Substitutions in a minibinder against invasion associated locus B (IalB) protein

The target was the IalB protein from Hyphomicrobiales.

Target sequence: MKSSVIAACAIFLTSCAVAQAQPVKLNSFGAWGVYSYKNDGRDTCYILSIPTTMKPDHVDHGDNFFLVAPPPRSSSGYVPQAIMGYDLEPGSTLTATVGDKAFTLAPQGRAAWTRREVRDAELVAAMKAGATMTLNARSRRGTETIYSFSLKGMTAALKGAARCAR

Starting binder: MSLRKQLESGNPAAINLIIKMQDLRRTIKDPKEFNKALNQMFDYLDDGDFEKAQKVFEEFKKSQ

Predicted structure:
């Protein structure tokens, strides 16, 4: 009789395995989602958006997105980057345009980054102040591509990412 | 599952590898080998093969 009660309590306590929190979409603000991931037991947040338009219309673009990632440990600012659904032309230049400001990104495989940390900060600042970003790229096969990204909600999303548990 | 969907679900394997490659890009010795490793990593991630993607990163890191 008493064994049944003890066994039930022991089973309940033994079943308290802590599930690892999967990084999930935390929130969204306009066109931008806030996501978290766990890196070496530490929560880190990033923001992500996808194009509102992709040109040319009649080709398979794959999955394309723009990511604003947390700073590397040796750096102080968020890192904007494009990730394409295709290999970029080596040695080409991508151009991100926000209003009257233009930023060059250097391709490496399917990804593109600015060449210097100061340009990262300037691009992020322009994105926070702008309404639309246009990204011009070239595929390894020679296709010129153009993407529009809405910047609506970008500032709020970045604030959400900054509040991620540190 | 595609790389985009992995990132939208917050898959730690995919984003962690992207962040680690981001950290290395400023100190790489050979941009052609970096581009090759990055493309191979993305190909494996697109196929959902996180072990092979991780192996590509570790082998590239050791070669630096």
């Amino acid at each position: 009789m008493k064994s049944s009660v003890i066994a039930a309590c022991a089973i309940f306590l033994t079943s308290c395995a802590v599930a690892q929190a999967q990084p999930v979409k935390l929130n969204s603000f306009g066109a931008w989602g806030v996501y978290s991931y766990k890196n070496d037991g530490r929560d880190t947040c990033y923001i992500l958006s996808i194009p509102t338009t992709m040109k040319p219309d009649h080709v398979d673009h794959g999955d394309n997105f723009f990511l604003v990632a947390p700073p590397p440990r040796s750096s102080s600012g968020y890192v904007p980057q494009a990730i394409m659904g295709y290999d970029l032309e080596p040695g080409s230049t991508l151009t991100a345009t926000v209003g009257d400001k233009a930023f060059t990104l250097a391709p490496q495989g399917r990804a593109a980054w600015t060449r210097r940390e100061v340009r990262d900060a300037e691009l992020v600042a322009a994105m926070k102040a702008g309404a639309t970003m246009t990204l011009n790229a070239r595929s390894r096969r020679g296709t010129e591509t153009i993407y529009s990204f809405s910047l609506k909600g970008m500032t709020a999303a970045l604030k959400g990412a900054a509040r991620c548990a540190r | 599952m595609s790389l985009r969907k992995q990132l939208e679900s917050g898959n730690p394997a995919a984003i962690n590898l992207i962040i680690k490659m981001q950290d290395l890009r400023r100190t790489i010795k050979d941009p052609k080998e970096f581009n090759k490793a990055l493309n191979q990593m993305f190909d494996y991630l697109d196929d959902g093969d996180f072990e092979k993607a991780q192996k590509v990163f570790e082998e590239f890191k050791k070669s630096q």

None of these binders was made or tested; all structures and binding effects are predictions.

The first design, p.Asn16Ser in the binder's second helix, was expected to bind about as well as the starting sequence. Neither had a reliable placement on the target, so there were no contacts to compare. The starting sequence remained the best design so far.

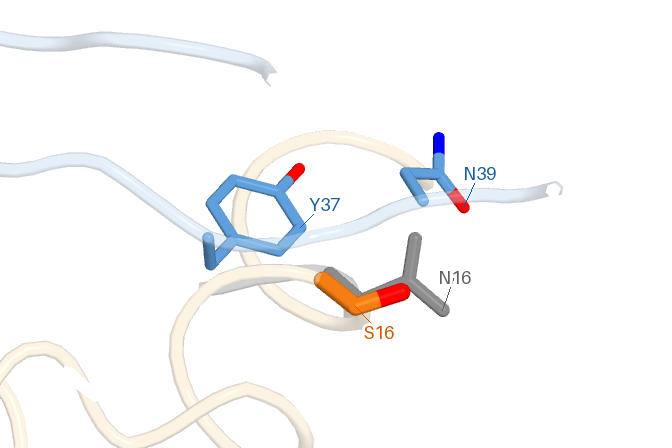
p.Asn16Ser near target Tyr37 and Asn39, with the old side chain in gray, the new one in orange and target residues in blue. Dashes in these pictures mark polar contacts in a single prediction; some don't hold up in repeat predictions, and the text doesn't count them.

There was reason to expect weaker binding from p.Phe42Asp, in the third helix, and it was dropped. It replaced an aromatic ring with a small acid, but without a trustworthy pose no contact could explain the result.

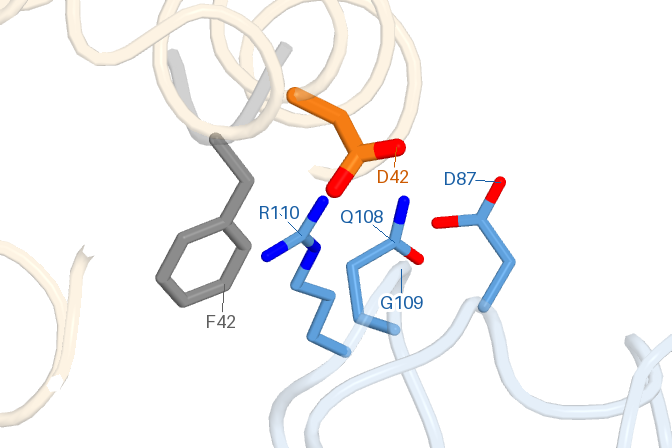
p.Phe42Asp near target Asp87, Gln108, Gly109 and Arg110, with the old binder laid onto the new pose.

Against the starting sequence, p.Phe34Tyr likely tied on binding. Adding a hydroxyl to this third-helix ring left the docking uncertain, and Phe34 stayed.

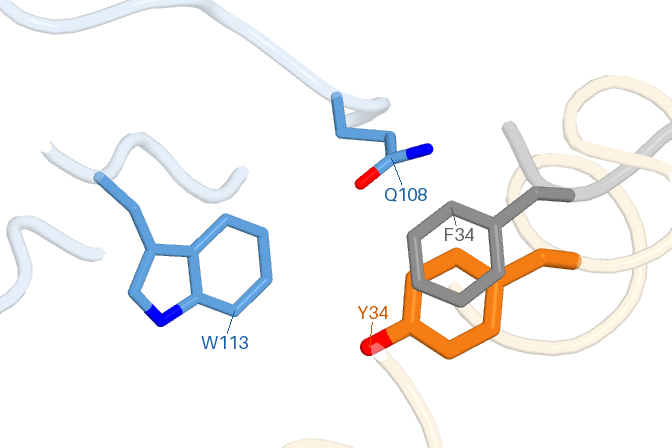
p.Phe34Tyr near target Gln108 and Trp113.

With p.Phe42Lys, the binder likely held the target more loosely than the starting sequence did, so Phe42 stayed. The pose was again unresolved, but losses with both charges suggested that this position preferred a hydrophobic side chain.

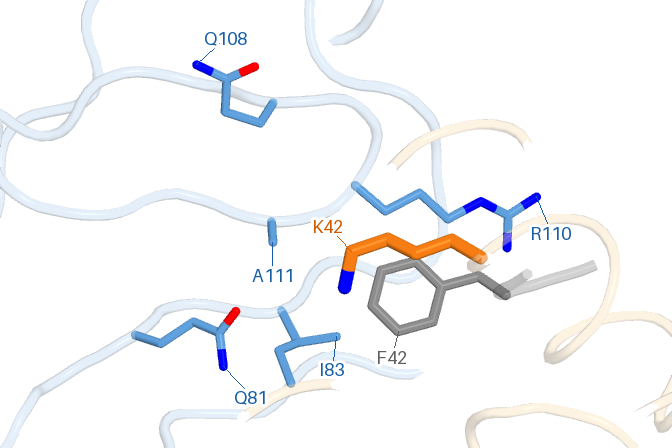
p.Phe42Lys near target Gln81, Ile83, Gln108, Arg110 and Ala111.

The p.Arg4Asn variant was predicted to be a worse binder than the starting sequence and was set aside. It swapped a long, positive side chain in the first helix for a short, neutral one, with no dependable structure to show why that mattered.

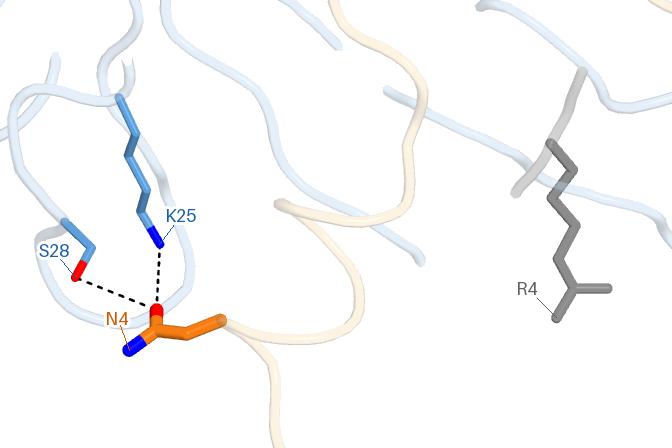
p.Arg4Asn near target Lys25 and Ser28, with the old binder laid onto the new pose.

After p.Ile15Met, the predicted affinity was far higher, and this became the best design so far. The binder now had a defined pose, with Met15 in the second helix resting against target Tyr37, Tyr46 and Leu67. Methionine is unbranched and more flexible than isoleucine, which may have let it settle among these aromatic and aliphatic side chains.

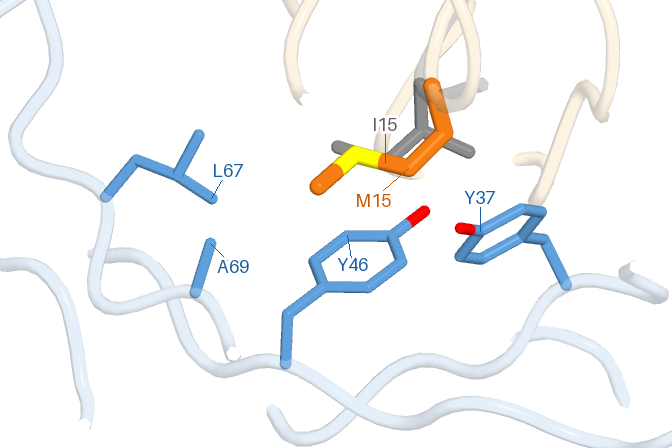
p.Ile15Met near target Tyr37, Tyr46, Leu67 and Ala69.

On the Met15 background, p.Asn35Lys was expected to bind much more weakly and was rejected. Binder Asn35, in the third helix, had hydrogen bonded through its backbone to target Gln108 and had also bonded to the backbone of target Gly109. Lysine only leaned on Gln108, although binder Phe34 gained contact with target Trp113. A short amide probably fitted this loop better than a long, charged chain.

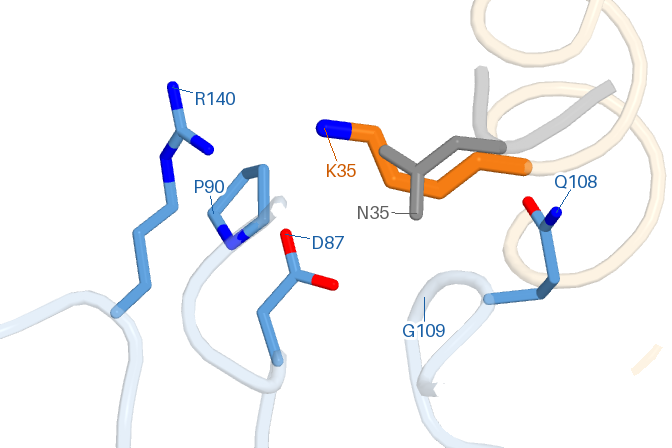
p.Asn35Lys near target Asp87, Pro90, Gln108, Gly109 and Arg140.

The predictions pointed to much weaker binding for p.Gln22Met, which was discarded. Binder Gln22, in the second helix, had hydrogen bonded to target Gln81 and the backbone of Pro70 while lying against Val79 and Trp113. Methionine touched Gln81 and Trp113 but made neither bond, suggesting that the site needed a polar tip. Binder Ser2, Glu8 and Phe42 also lost contacts.

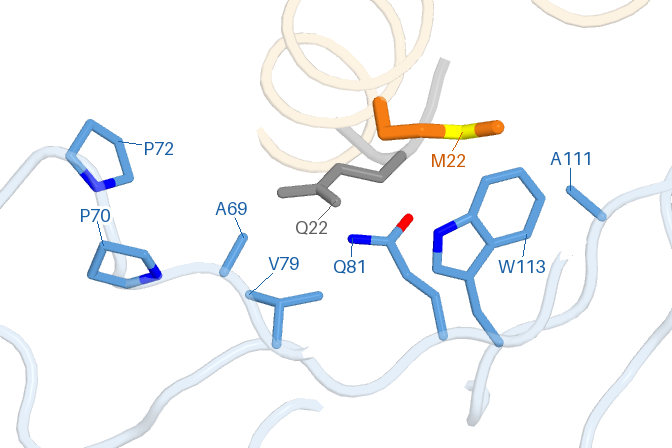
p.Gln22Met near target Pro70, Val79, Gln81 and Trp113.

Against the Met15 design, p.Asn16Ser likely lost by a wide margin and was not kept. Binder Asn16 had hydrogen bonded to target Tyr37, which the shorter serine scarcely reached. Binder Asp23 gained a salt bridge to target Arg73, but binder Ser2 and Arg4 lost their bonds to target Asp63. Those distant losses may have mattered more than the local one.

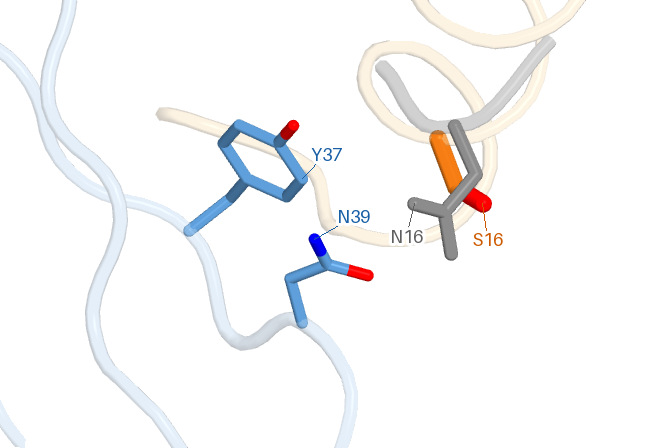
p.Asn16Ser near target Tyr37 and Asn39.

With p.Lys20Glu, the binder was likely tighter than the Met15 design, and the double variant became the best design so far. Neither residue at this second-helix position kept steady contact with the target. Elsewhere, binder Met21 came to rest on target Trp113, and binder Phe42 on target Gly109. The charge reversal may have acted indirectly, though the contacts did not show how.

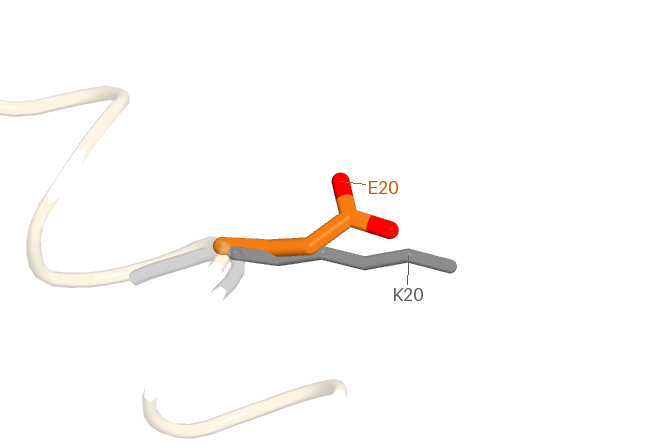
p.Lys20Glu, with no target residue close enough to be drawn.

With Met15 and Glu20 in place, p.Asn16Ser was predicted to be about as good a binder as the best design so far. The hydrogen bond to target Tyr37 disappeared again, and binder Met15 traded target Pro70 for Leu67. This time no loss at target Asp63 appeared, so the Tyr37 bond itself seemed dispensable. Asn16 was retained.

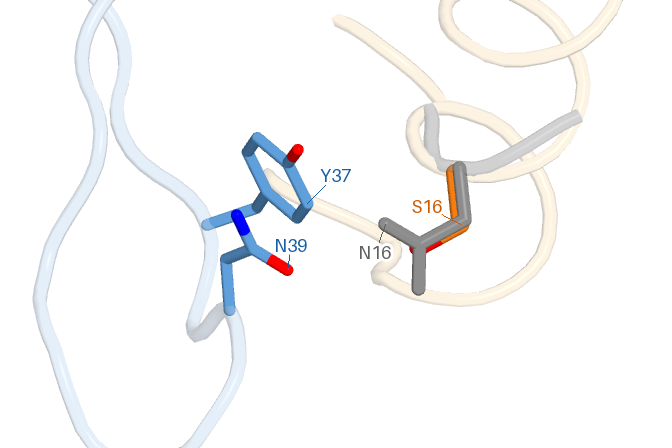
p.Asn16Ser near target Tyr37 and Asn39.

After p.Arg4Lys, the computed affinity was far lower, so Arg4 stayed. Arginine had lain against target Ile50, Asp63 and Phe65 and formed a salt bridge with Asp63. Lysine kept the charge but lost the bridge and the Ile50 contact, and binder Ser2 lost its bond to Asp63 too. Together with the asparagine result, this suggested a need for arginine's reach and broad guanidinium group.

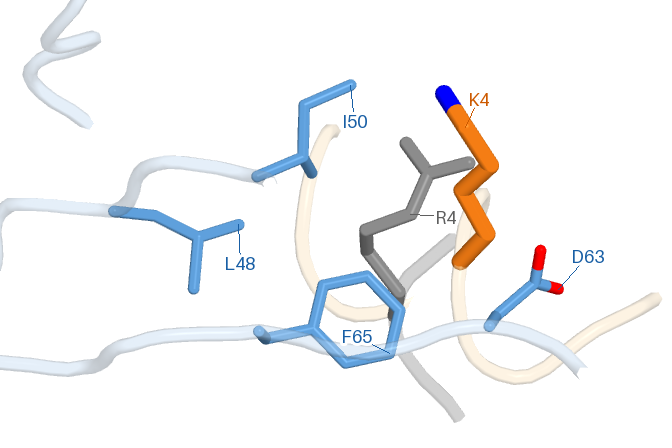
p.Arg4Lys near target Leu48, Ile50, Asp63 and Phe65.

On the Met15 and Glu20 background, p.Gln22Met was expected to show much weaker binding and was rejected. Methionine fitted against target Ala69, Pro72, Val79, Gln81 and Trp113, but the hydrogen bonds to Gln81 and the Pro70 backbone were gone. Broader packing apparently could not replace them.

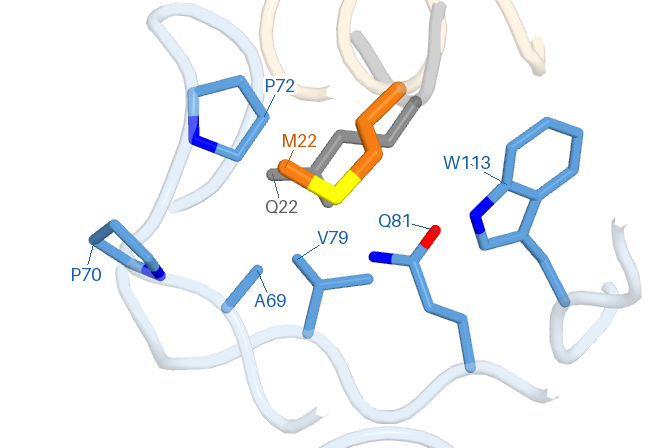
p.Gln22Met near target Ala69, Pro70, Pro72, Val79, Gln81 and Trp113.

There was reason to expect that p.Asn35Lys made binding much weaker on this background, and it was dropped. Lysine touched only target Gln108, giving up asparagine's hydrogen bonds to Gln108 and Gly109 and its contact with Pro90. Binder Glu8, Met15 and Met21 lost contacts as well, as if Asn35 helped seat the whole binder.

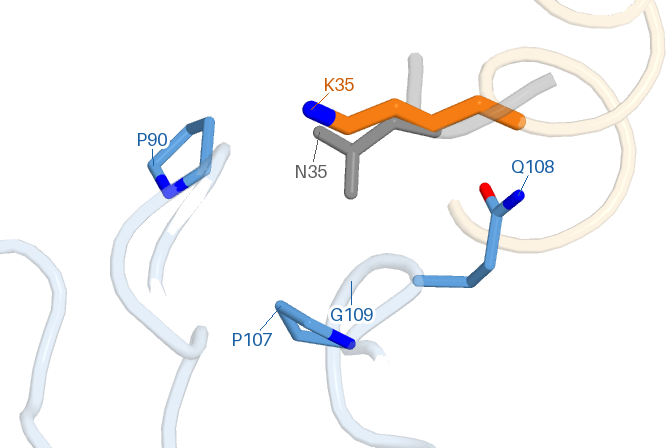
p.Asn35Lys near target Pro90, Pro107, Gln108 and Gly109.

Against the best design so far, p.Asp23His likely lost heavily, so Asp23 stayed. Both side chains at this second-helix position rested on target Pro72, leaving no local explanation. The losses came near the binder's N-terminus, where Ser2, Arg4 and Glu8 let go of target Asp63, Ile50 and Leu48, respectively.

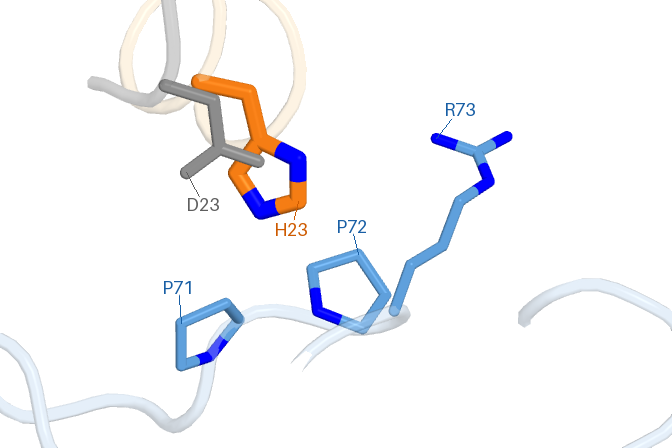
p.Asp23His near target Pro71, Pro72 and Arg73.

The p.Ile19Leu variant was likely on par with the best design so far and was not adopted. In the second helix, isoleucine had touched target Tyr37 and Pro70, whereas leucine touched Tyr37 and Pro72. Binder Glu20 gained a salt bridge to target Arg73, while binder Met15 and Gln22 lost some packing. Either aliphatic shape seemed acceptable between the tyrosine and the prolines.

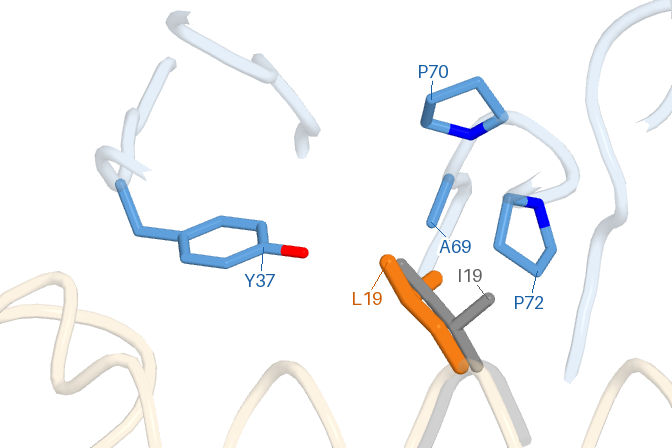
p.Ile19Leu near target Tyr37, Ala69, Pro70 and Pro72.

The p.Phe42Ile variant was modelled as a far worse binder than the best design so far and was discarded. Phenylalanine had covered target Gly109, Arg110 and Ala111, but isoleucine reached only Arg110. Since aspartate and lysine had also lost here, the flat ring probably mattered beyond hydrophobicity alone.

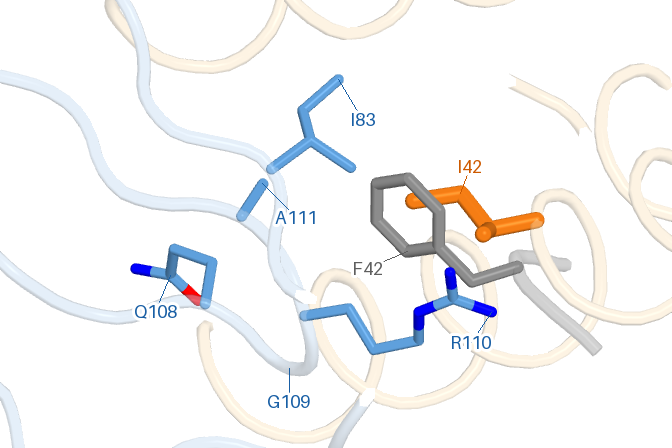
p.Phe42Ile near target Ile83, Gln108, Gly109, Arg110 and Ala111.

After p.Asn39Asp, the predicted affinity was lower, so Asn39 stayed. This third-helix asparagine had only brushed target Asp87, Gly109, Arg110 and Arg140. Aspartate formed a salt bridge with Arg140 but sat close to the negative Asp87, and binder Phe42 lost contact with Gly109. Repulsion may have outweighed the new bridge.

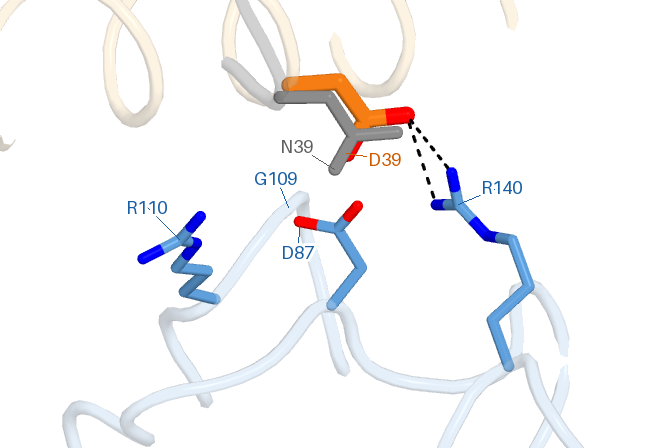
p.Asn39Asp near target Asp87, Gly109, Arg110 and Arg140.

The p.Ile18Glu variant was expected to bind more weakly than the best design so far and was not kept. This second-helix isoleucine had made only glancing contact with target Leu67, Gln81 and Ile83. Glutamate pressed against Leu67 and hydrogen bonded to Gln81, but binder Met21 and Gln22 lost their packing against target Trp113. Placing a charge in largely nonpolar surroundings probably cost more than the bond returned.

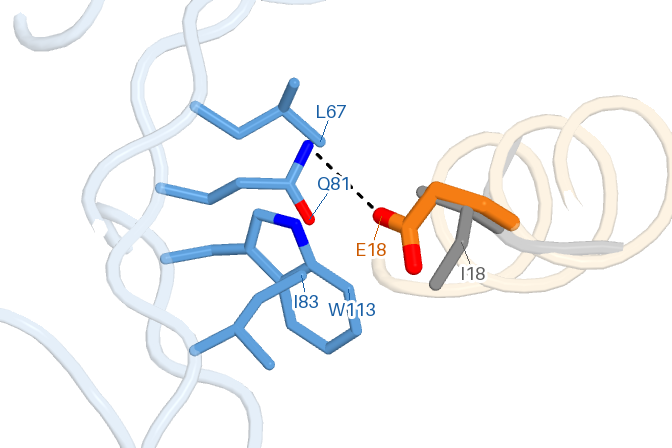
p.Ile18Glu near target Leu67, Gln81, Ile83 and Trp113.

The best design overall carried p.Ile15Met and p.Lys20Glu. It had a confidently modelled interface and was predicted to bind far better than the starting sequence.

Final binder: MSLRKQLESGNPAAMNLIIEMQDLRRTIKDPKEFNKALNQMFDYLDDGDFEKAQKVFEEFKKSQ

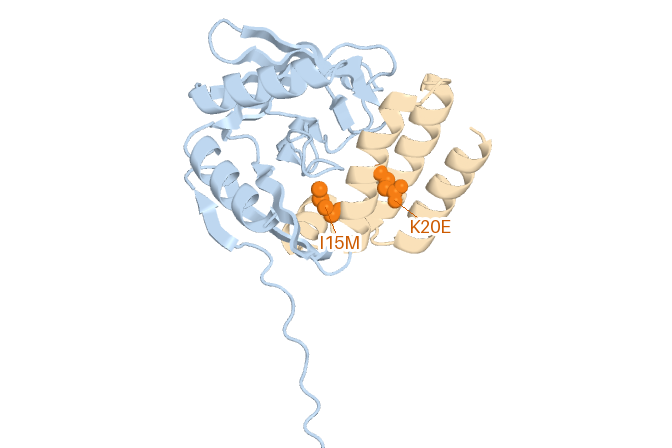
The final complex, with the target in pale blue, the binder in pale orange and the side chains that differ from the start as orange spheres.

For this target, the predictions favored a binder anchored through all three helices. In the first, they favored arginine at position 4, pairing with target Asp63 and lying against Ile50 and Phe65. In the second, they favored methionine at 15 against target Tyr37 and Tyr46, isoleucine or leucine at 19, and glutamine at 22 to hydrogen bond with target Gln81 and the Pro70 backbone. Glutamate at 20 and aspartate at 23 were preferred for less clear reasons. In the third, they favored asparagine at 35 and phenylalanine at 42 along target Gln108 to Ala111. Binder Met21, Arg25 and Leu38 also packed around target Trp113, but were never varied.

The predictions argued against lysine or asparagine at binder position 4, lysine at 35, acids at 18 or 39, and giving up the amide at 22 or the ring at 42. Serine at 16 never helped and was costly on one background. Extra packing or a new polar contact did not ensure better predicted binding when the substitution also disturbed existing contacts.